Side-chain swaps in an antibody Fv designed against a TusA family sulfurtransferase

The starting design was an antibody Fv that sat with both its heavy chain (HC) and light chain (LC) against a sulfurtransferase TusA family protein from the Terrabacteria group. All structures and binding outcomes here were computed, and none was measured.

Target: MTGPSAPAAVLDNRSAPCAIGLIRAAERVRALAPGQELEVLSRDRFAPYEVPLWAERDGHALLAQERTGLWPRRYWRFRIRRG

Starting design: VH: QVQLPESGPRLVKPSETLSLTCSVSGESSSSSFDILTWIRQHPGKGLEWIGNILSNGLATYSPSLKTRLTISIDTSKNQFYLRLNSATAADTAVYYCARIVWSYDSSSGYKQDEHVWGQGTTVTVSS VL: DIVMTQSPLSLPVTPGEPASISCRSSQSLLDDYGDFSLDWYLQKPGQSPQLLIYLGSNRFSGVPDRFSGSGSGTYFTLKISRVEAEDVGVYYCMQTDDAPYTFGQGTKVEIK

Here is the predicted structure of the unmutated complex.
């Protein structure tokens, strides 16, 4: 049983440009059942714009978005619920 | 030439709400996205970023203003809005809206397709 | 907050000669992918700011090639290879790496 914040999958895109990372995210979220959560990690400066817009466009919910980690290794963390 | 008209009251009393509207052309493609932004310029001073909003309503705010600030969007009217509660004299400034359109191309990466600012609206907070 | 410090604050220029403006950030704007989140703007007298350079070195559409941006880490330079009379105004750098996004204090460029 996952806790209230435990995702069904984690996709680490911290080494990829956001556009490439979104292709991976779309493939990965299709493997989940509706209501399951995907966590996406990214260092791309465009992630806080592109990930939320992609989630809405493809019918998913953005549950959380934060910039975390310690400087200079900070990154974005997104939680997406498959719609 | 200014492409983004701003509108709203030019004189605001202290403690009241400052409200501005920016009208934009609201087209986005699947390969591009808009960042809709509010910026202000205090008298005789430089520029201050206030916040931005995406077409899906997700907004990001300057921490110094966040407790008083709401940015919202109405895509059916091609407008986005600034609301700043509890105005003080420190909020006197020229307020600009801006639209930044980014796109991604596989051969050249991210590029700004459009970057346009409104002409600016002077707001004075005074009794 | 990331502090952006411009130098000089006032820059008198002679048309036809080169000019250079620097901007320093209180922390690195270089991301892990080799881009840096710095823009340059010109605000001509009586006008709204206009974008010159984005992502450190990309000229925005319509900006003359006499403008170029460069930098590394925390130090950035805007160069004008040959100043023209229309280049007068206040130049700002802006970081877009971490909110709140912040501007330098401006460099006033004027004909001497």
């Amino acid at each position: 049983m996952t806790g209230p914040s435990a995702p069904a999958a984690v996709l680490d895109n911290r080494s990829a440009p956001c556009a490439i990372g979104l292709i991976r995210a779309a493939e990965r979220v299709r493997a989940l059942a509706p209501g399951q959560e995907l966590e996406v990690l990214s260092r791309d400066r465009f992630a806080p714009y592109e990930v939320p817009l992609w989630a809405e466009r493809d019918g998913h919910a953005l549950l959380a978005q934060e910039r975390t980690g310690l400087w200079p290794r900070r990154y974005w963390r997104f939680r997406i619920r498959r719609g | 030439q200014v492409q983004l008209p701003e509108s709203g009251p030019r004189l605001v009393k202290p403690s009241e709400t400052l409200s501005l509207t920016c009208s934009v052309s609201g087209e986005s493609s699947s390969s591009s996205f808009d960042i809709l932004t509010w910026i202000r310029q205090h008298p005789g001073k430089g520029l201050e970023w206030i916040g931005n909003i995406l077409s899906n309503g997700l907004a990001t705010y300057s921490p110094s203003l966040k407790t008083r600030l709401t940015i919202s969007i109405d895509t059916s009217k091609n407008q986005f809005y600034l609301r700043l509660n509890s105005a003080t004299a420190a909020d006197t400034a020229v307020y600009y809206c801006a639209r930044i359109v980014w796109s991604y191309d596989s051969s050249s990466g991210y590029k700004q397709d459009e970057h346009v600012w409104g002409q600016g609206t002077t707001v004075t907070v005074s009794s | 907050d990331i502090v952006m410090t411009q130098s000089p604050l006032s820059l008198p220029v002679t048309p036809g000669e080169p000019a250079s403006i620097s901007c320093r950030s209180s922390q690195s704007l270089l991301d892990d992918y080799g881009d840096f989140s710095l823009d340059w703007y010109l605000q001509k007298p009586g006008q709204s700011p206009q974008l010159l350079i984005y992502l450190g070195s990309n000229r925005f559409s319509g900006v003359p090639d006499r403008f170029s941006g460069s930098g590394s880490g925390t130090y950035f330079t805007l160069k004008i290879s040959r100043v023209e009379a229309e280049d007068v105004g206040v130049y700002y750098c802006m970081q877009t790496d971490d909110a709140p996004y912040t501007f330098g204090q401006g460099t006033k460029v004027e004909i001497k």

Numbering runs sequentially along each chain rather than by an antibody scheme. Binder residues carry HC or LC, and residues without a prefix belong to the target.

The HC covered a helical patch. HC F33, HC I35 and HC L54 gathered around Y49, HC N56 and HC L58 met P52, and HC W102 and HC Y110 lay against the nearby loop residue F46. The LC faced a more charged surface, where HC-like packing gave way to polar contacts: LC S37 hydrogen-bonded to R45, LC D97 paired with R67, and LC D98 paired with R67 and R74.

The first candidate was LC S57→T + LC A99→E, and predicted binding was stronger. Neither position, in CDR-L2 and CDR-L3 respectively, had a lasting contact with the target before or after, so the contacts did not explain the gain. Both swaps were carried into the baseline, meaning the best design so far.

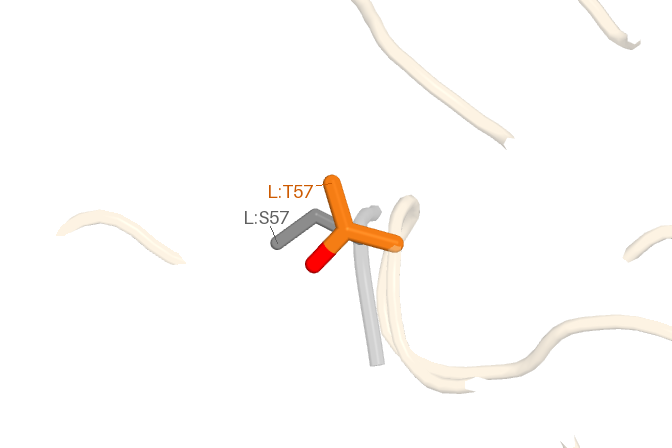
LC S57→T, with the old side chain gray and the new one orange; target residues, blue in the close-ups, were too distant to draw here. In every panel, a dashed line is a polar contact in that particular model; a bond that most other predictions lack is treated as absent in the text.

With HC S55→D in CDR-H2, predicted affinity decreased sharply. The serine had only grazed L53. The aspartate made no stable contact, and a hydrogen bond from LC Y33 to D44 also disappeared. An unpaired charge beside a hydrophobic patch may have been costly, though that was only an inference. The swap was dropped.

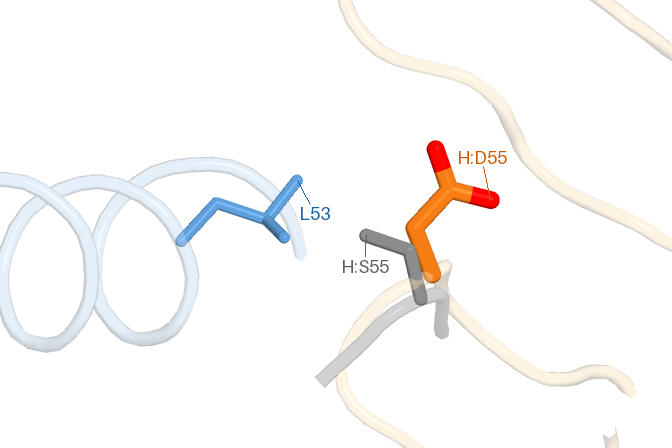
HC S55→D, shown with target L53.

Next came LC Y101→F in CDR-L3, and the modelled interaction got stronger. Removing the hydroxyl cost a hydrogen bond to Y49 and left the ring in faint contact with it. Possibly that bond had not repaid the cost of taking a polar group out of water. LC F101 joined the baseline.

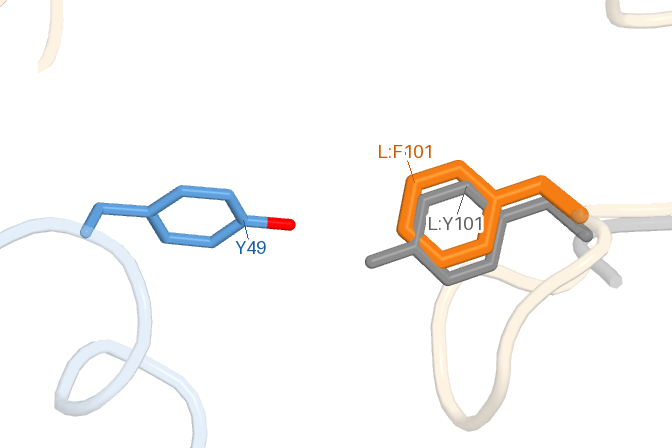
LC Y101→F, shown with target Y49.

HC L54→D + LC F101→R made the design far less likely to bind, by the model. The CDR-H2 leucine had rested against Y49 and L53, with the phenylalanine at the edge of Y49. The candidate could not be placed reliably on the target, so its contacts were unknown. Putting charges around an aromatic ring and a leucine probably spoiled a hydrophobic fit, but neither swap could be blamed alone. Neither was kept.

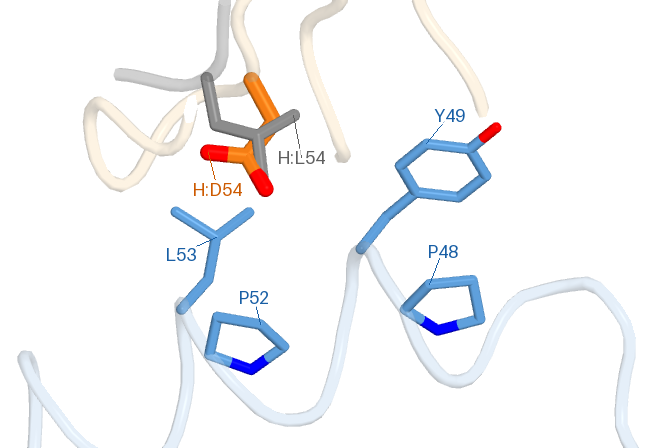
HC L54→D laid onto the earlier design's pose, with target P48, Y49, P52 and L53.

For LC D32→Y + LC D97→W, predicted binding was weaker. In CDR-L1, the tyrosine still lay against R43 but lacked the salt bridge that LC D32 made to R73 in the baseline. In CDR-L3, a backbone hydrogen bond to R67 gave way to a glancing contact. LC Q27 gained a hydrogen bond to W71, while HC N56 lost its bond to P52 and its contact with E56. Small acids seemed to suit this arginine-rich surface better than bulky rings, and the baseline stood.

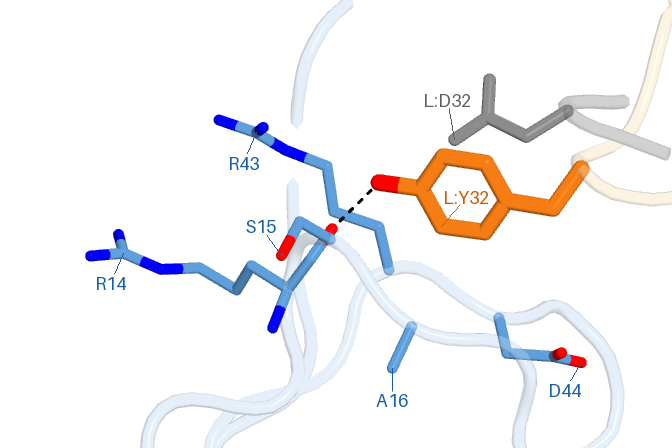
LC D32→Y with the old binder laid onto the new pose, near target R14, S15, A16, R43 and D44.

The single swap HC N56→R caused a large decrease in predicted affinity. This CDR-H2 asparagine had hydrogen-bonded to the backbone of P52 and nestled against L53 and E56. Arginine might in principle have paired with E56, but no trustworthy pose emerged. Its long, charged side chain may not have fitted so close to the helix. The asparagine stayed.

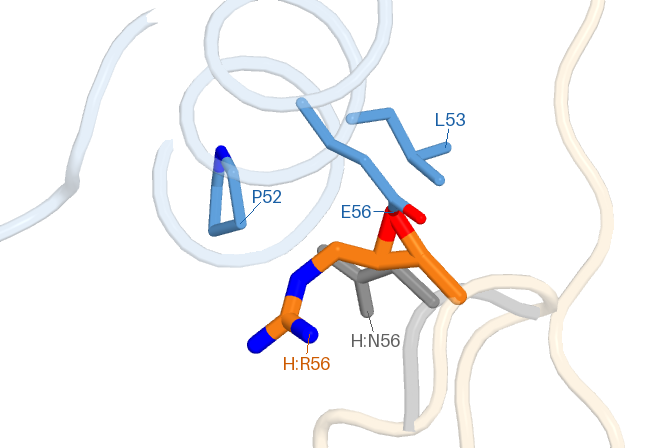
HC N56→R, shown with target P52, L53 and E56.

LC Y33→K + LC T96→R left predicted binding about the same. The CDR-L1 tyrosine had touched P17 and D44 and hydrogen-bonded to the backbone of A16, and lysine exchanged all that for a salt bridge to D44. In CDR-L3, the threonine's hydrogen bond to R45 was lost, and the arginine found no regular partner. Gains and losses may have cancelled. The baseline was unchanged.

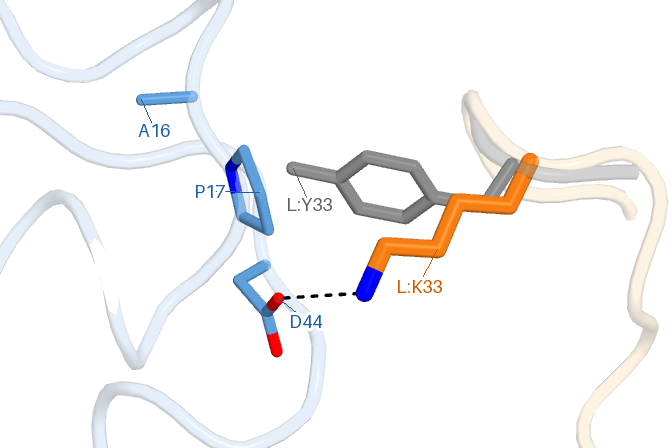
LC Y33→K, shown with target A16, P17 and D44.

In CDR-H3, HC Y104→D + HC Y110→F made the modelled interaction much weaker. The aspartate hardly reached A19, where the tyrosine had rested. HC F110 still lay against F46 and E50 but could not hydrogen-bond to E50, while LC T96 gained a backbone hydrogen bond to R45. The missing hydroxyl, a new acid near an acidic part of the target, or both could have been responsible. The pair was discarded.

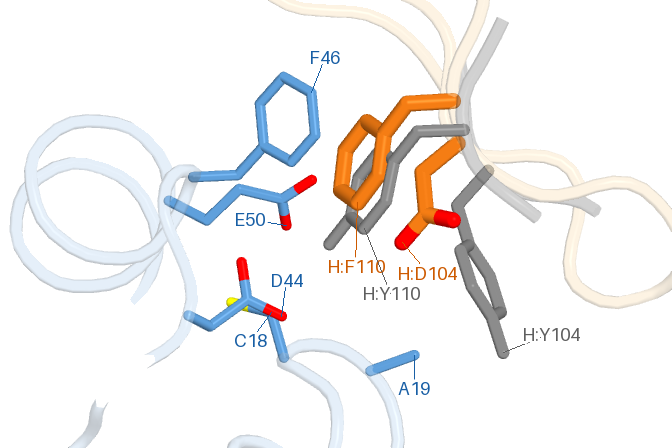
HC Y104→D + HC Y110→F, shown with target C18, A19, D44, F46 and E50.

With HC Y110→L alone, predicted binding was far weaker. The tyrosine had offered a flat ring to F46 and a hydroxyl to E50, and with leucine the model found no convincing placement. Since leucine has neither feature, hydrophobicity alone appeared insufficient here. The baseline kept its tyrosine.

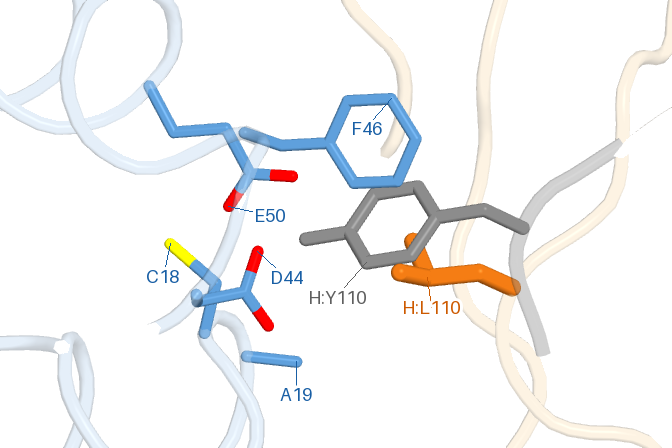
HC Y110→L, shown with target C18, A19, D44, F46 and E50.

The next candidate carried HC S103→T + HC Y104→R, and predicted affinity increased. HC position 103 had no persistent target contact with either side chain. At HC position 104, the contact with A19 was replaced by a salt bridge to E50, which was also the hydrogen-bond partner of HC Y110. That charge pairing was a plausible source of the gain, although the swaps were not tested separately. Both entered the baseline.

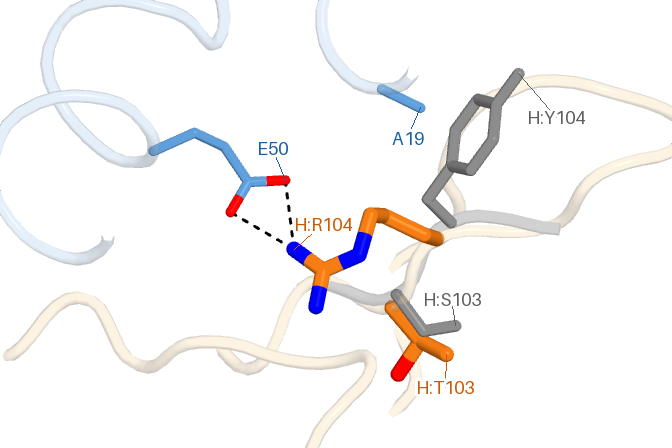
HC S103→T + HC Y104→R, shown with target A19 and E50.

After HC W102→Y + HC R104→F, the design was less likely to bind, by the model. The tyrosine still met F46, though with a smaller ring than tryptophan. The phenylalanine settled against A19, and the salt bridge to E50 was gone. This fitted a preference for positive charge at HC position 104, but the smaller ring could also have contributed. Neither swap was adopted.

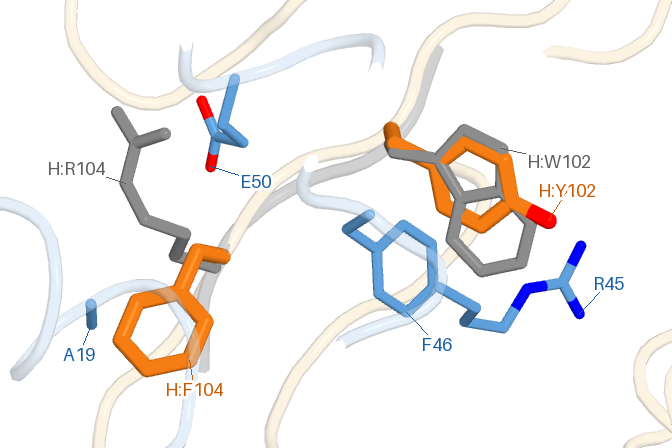
HC W102→Y + HC R104→F, shown with target A19, R45, F46 and E50.

LC S37→D + LC F101→A decreased predicted affinity. The CDR-L1 aspartate lay against R45 and formed a salt bridge in place of the serine's hydrogen bond. The alanine lost the light contact with Y49, and HC R104 came close to the like-charged R57. That repulsion, or the space left by the missing ring, may have outweighed any benefit from the new bridge. The baseline was retained.

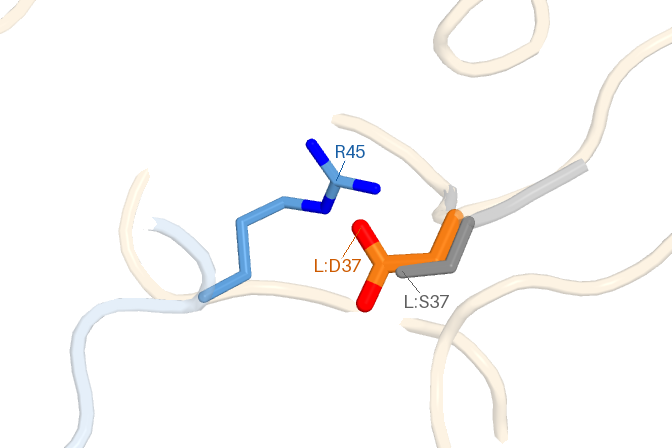
LC S37→D, shown with target R45.

With HC L54→I + LC F101→S, the modelled interaction got weaker. Isoleucine kept the contacts with Y49 and L53, whereas serine no longer reached Y49. HC S107 and HC Y110 gained contacts with I20 and C18 respectively, but HC N56 lost its hydrogen bond to P52 and LC D98 its salt bridge to R74. The LC F101 ring may have supported the shape of the binding site, though an effect of the differently branched isoleucine could not be excluded. The candidate was set aside.

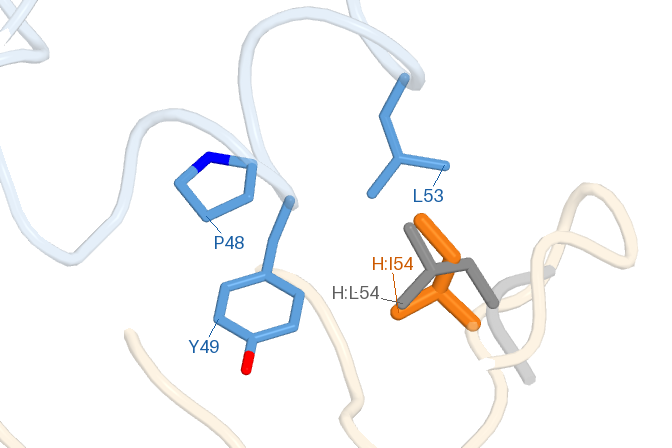
HC L54→I, shown with target P48, Y49 and L53.

For HC N56→V + LC Y33→F, predicted affinity was essentially unchanged. Valine gave up the hydrogen bond to the backbone of P52 but stayed against L53 and E56, while HC L54 shifted a contact from L53 to P52. The phenylalanine kept P17 and D44 and added A16. Set beside the arginine result, this suggested that a compact fit mattered more at HC position 56 than the hydrogen bond, unless the LC swap masked a loss. The baseline remained.

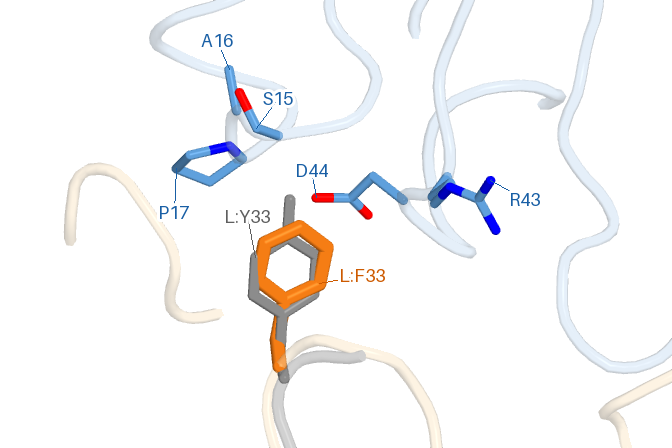
LC Y33→F, shown with target S15, A16, P17, R43 and D44.

HC F33→N + HC N52→D gave much weaker predicted binding. The CDR-H1 phenylalanine had spanned Y49, E50 and L53, and the CDR-H2 asparagine had just brushed Y49. No dependable bound arrangement was found afterwards. Removing a broad hydrophobic contact and adding a charge beside the same patch were both plausible causes, and both swaps were rejected.

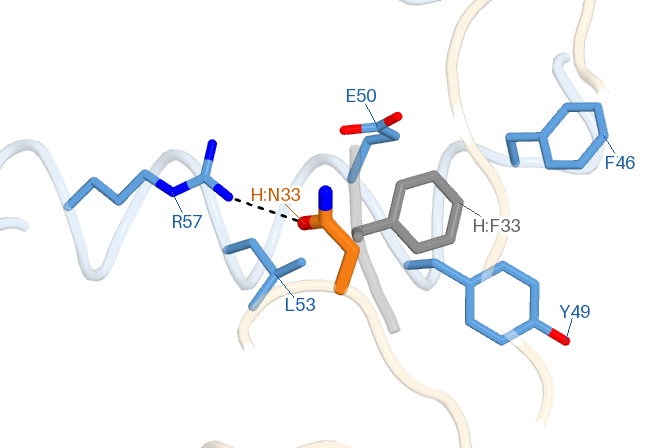
HC F33→N, shown with target F46, Y49, E50, L53 and R57.

With HC Y110→T, predicted affinity decreased. Threonine still touched F46 but lost both the packing and the hydrogen bond at E50. HC R104 picked up a salt bridge to D44 and a contact with F46, while LC Y33 lost P17. The arginine's new contacts may explain why the drop was smaller than with leucine, but the tyrosine still came out ahead and stayed.

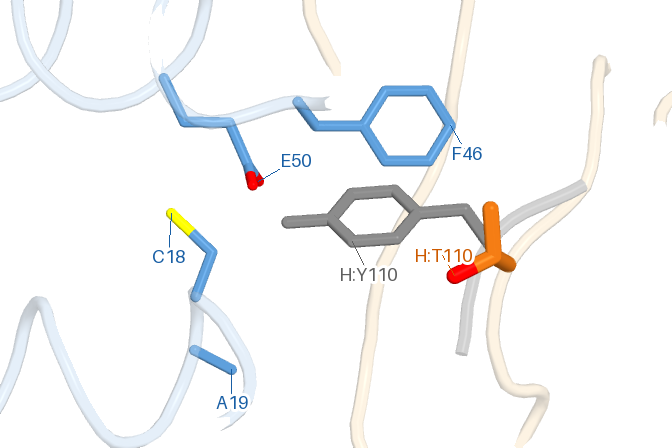
HC Y110→T, shown with target C18, A19, F46 and E50.

The best design overall carried HC S103→T + HC Y104→R + LC S57→T + LC A99→E + LC Y101→F. Its predicted binding was far stronger than that of the start, and its interface was modelled with confidence.

Final design: VH: QVQLPESGPRLVKPSETLSLTCSVSGESSSSSFDILTWIRQHPGKGLEWIGNILSNGLATYSPSLKTRLTISIDTSKNQFYLRLNSATAADTAVYYCARIVWTRDSSSGYKQDEHVWGQGTTVTVSS VL: DIVMTQSPLSLPVTPGEPASISCRSSQSLLDDYGDFSLDWYLQKPGQSPQLLIYLGTNRFSGVPDRFSGSGSGTYFTLKISRVEAEDVGVYYCMQTDDEPFTFGQGTKVEIK

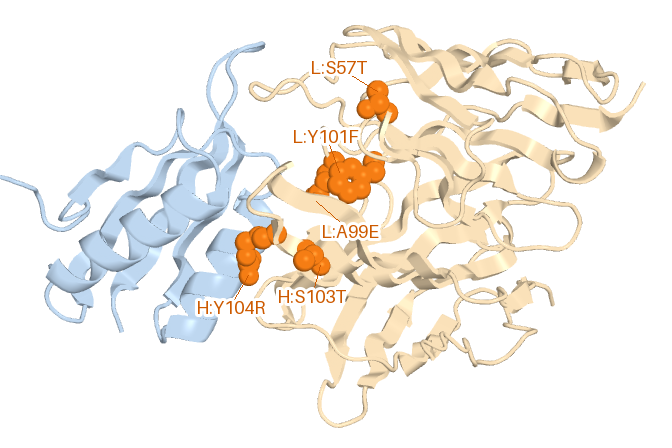
The whole final complex, with the target pale blue, the binder pale orange and the side chains that differ from the start as orange spheres.

Against this target, the predictions favored a hydrophobic cover over Y49, P52 and L53, supplied by HC F33, HC I35, HC L54 and HC L58, with a compact side chain at HC position 56. Around F46 and E50 they favored the rings of HC W102 and HC Y110, the latter also donating a hydrogen bond, together with arginine at HC position 104. At LC position 101, phenylalanine was preferred to tyrosine. Elsewhere on the LC, the favored design set acids at positions 32, 97 and 98 against R73, R67 and R74, and small hydroxyl side chains at positions 37 and 96 against R45. LC position 33 appeared more tolerant.

The predictions argued against adding charge around Y49 and L53, replacing HC Y110, and, on the evidence of paired swaps, shrinking LC F101 or trading the LC acids for large aromatics. They rewarded hydrophobic packing on the helical patch and complementary charge at E50 and the arginine-rich flank, while an extra hydrogen bond or salt bridge was no guarantee of stronger predicted binding.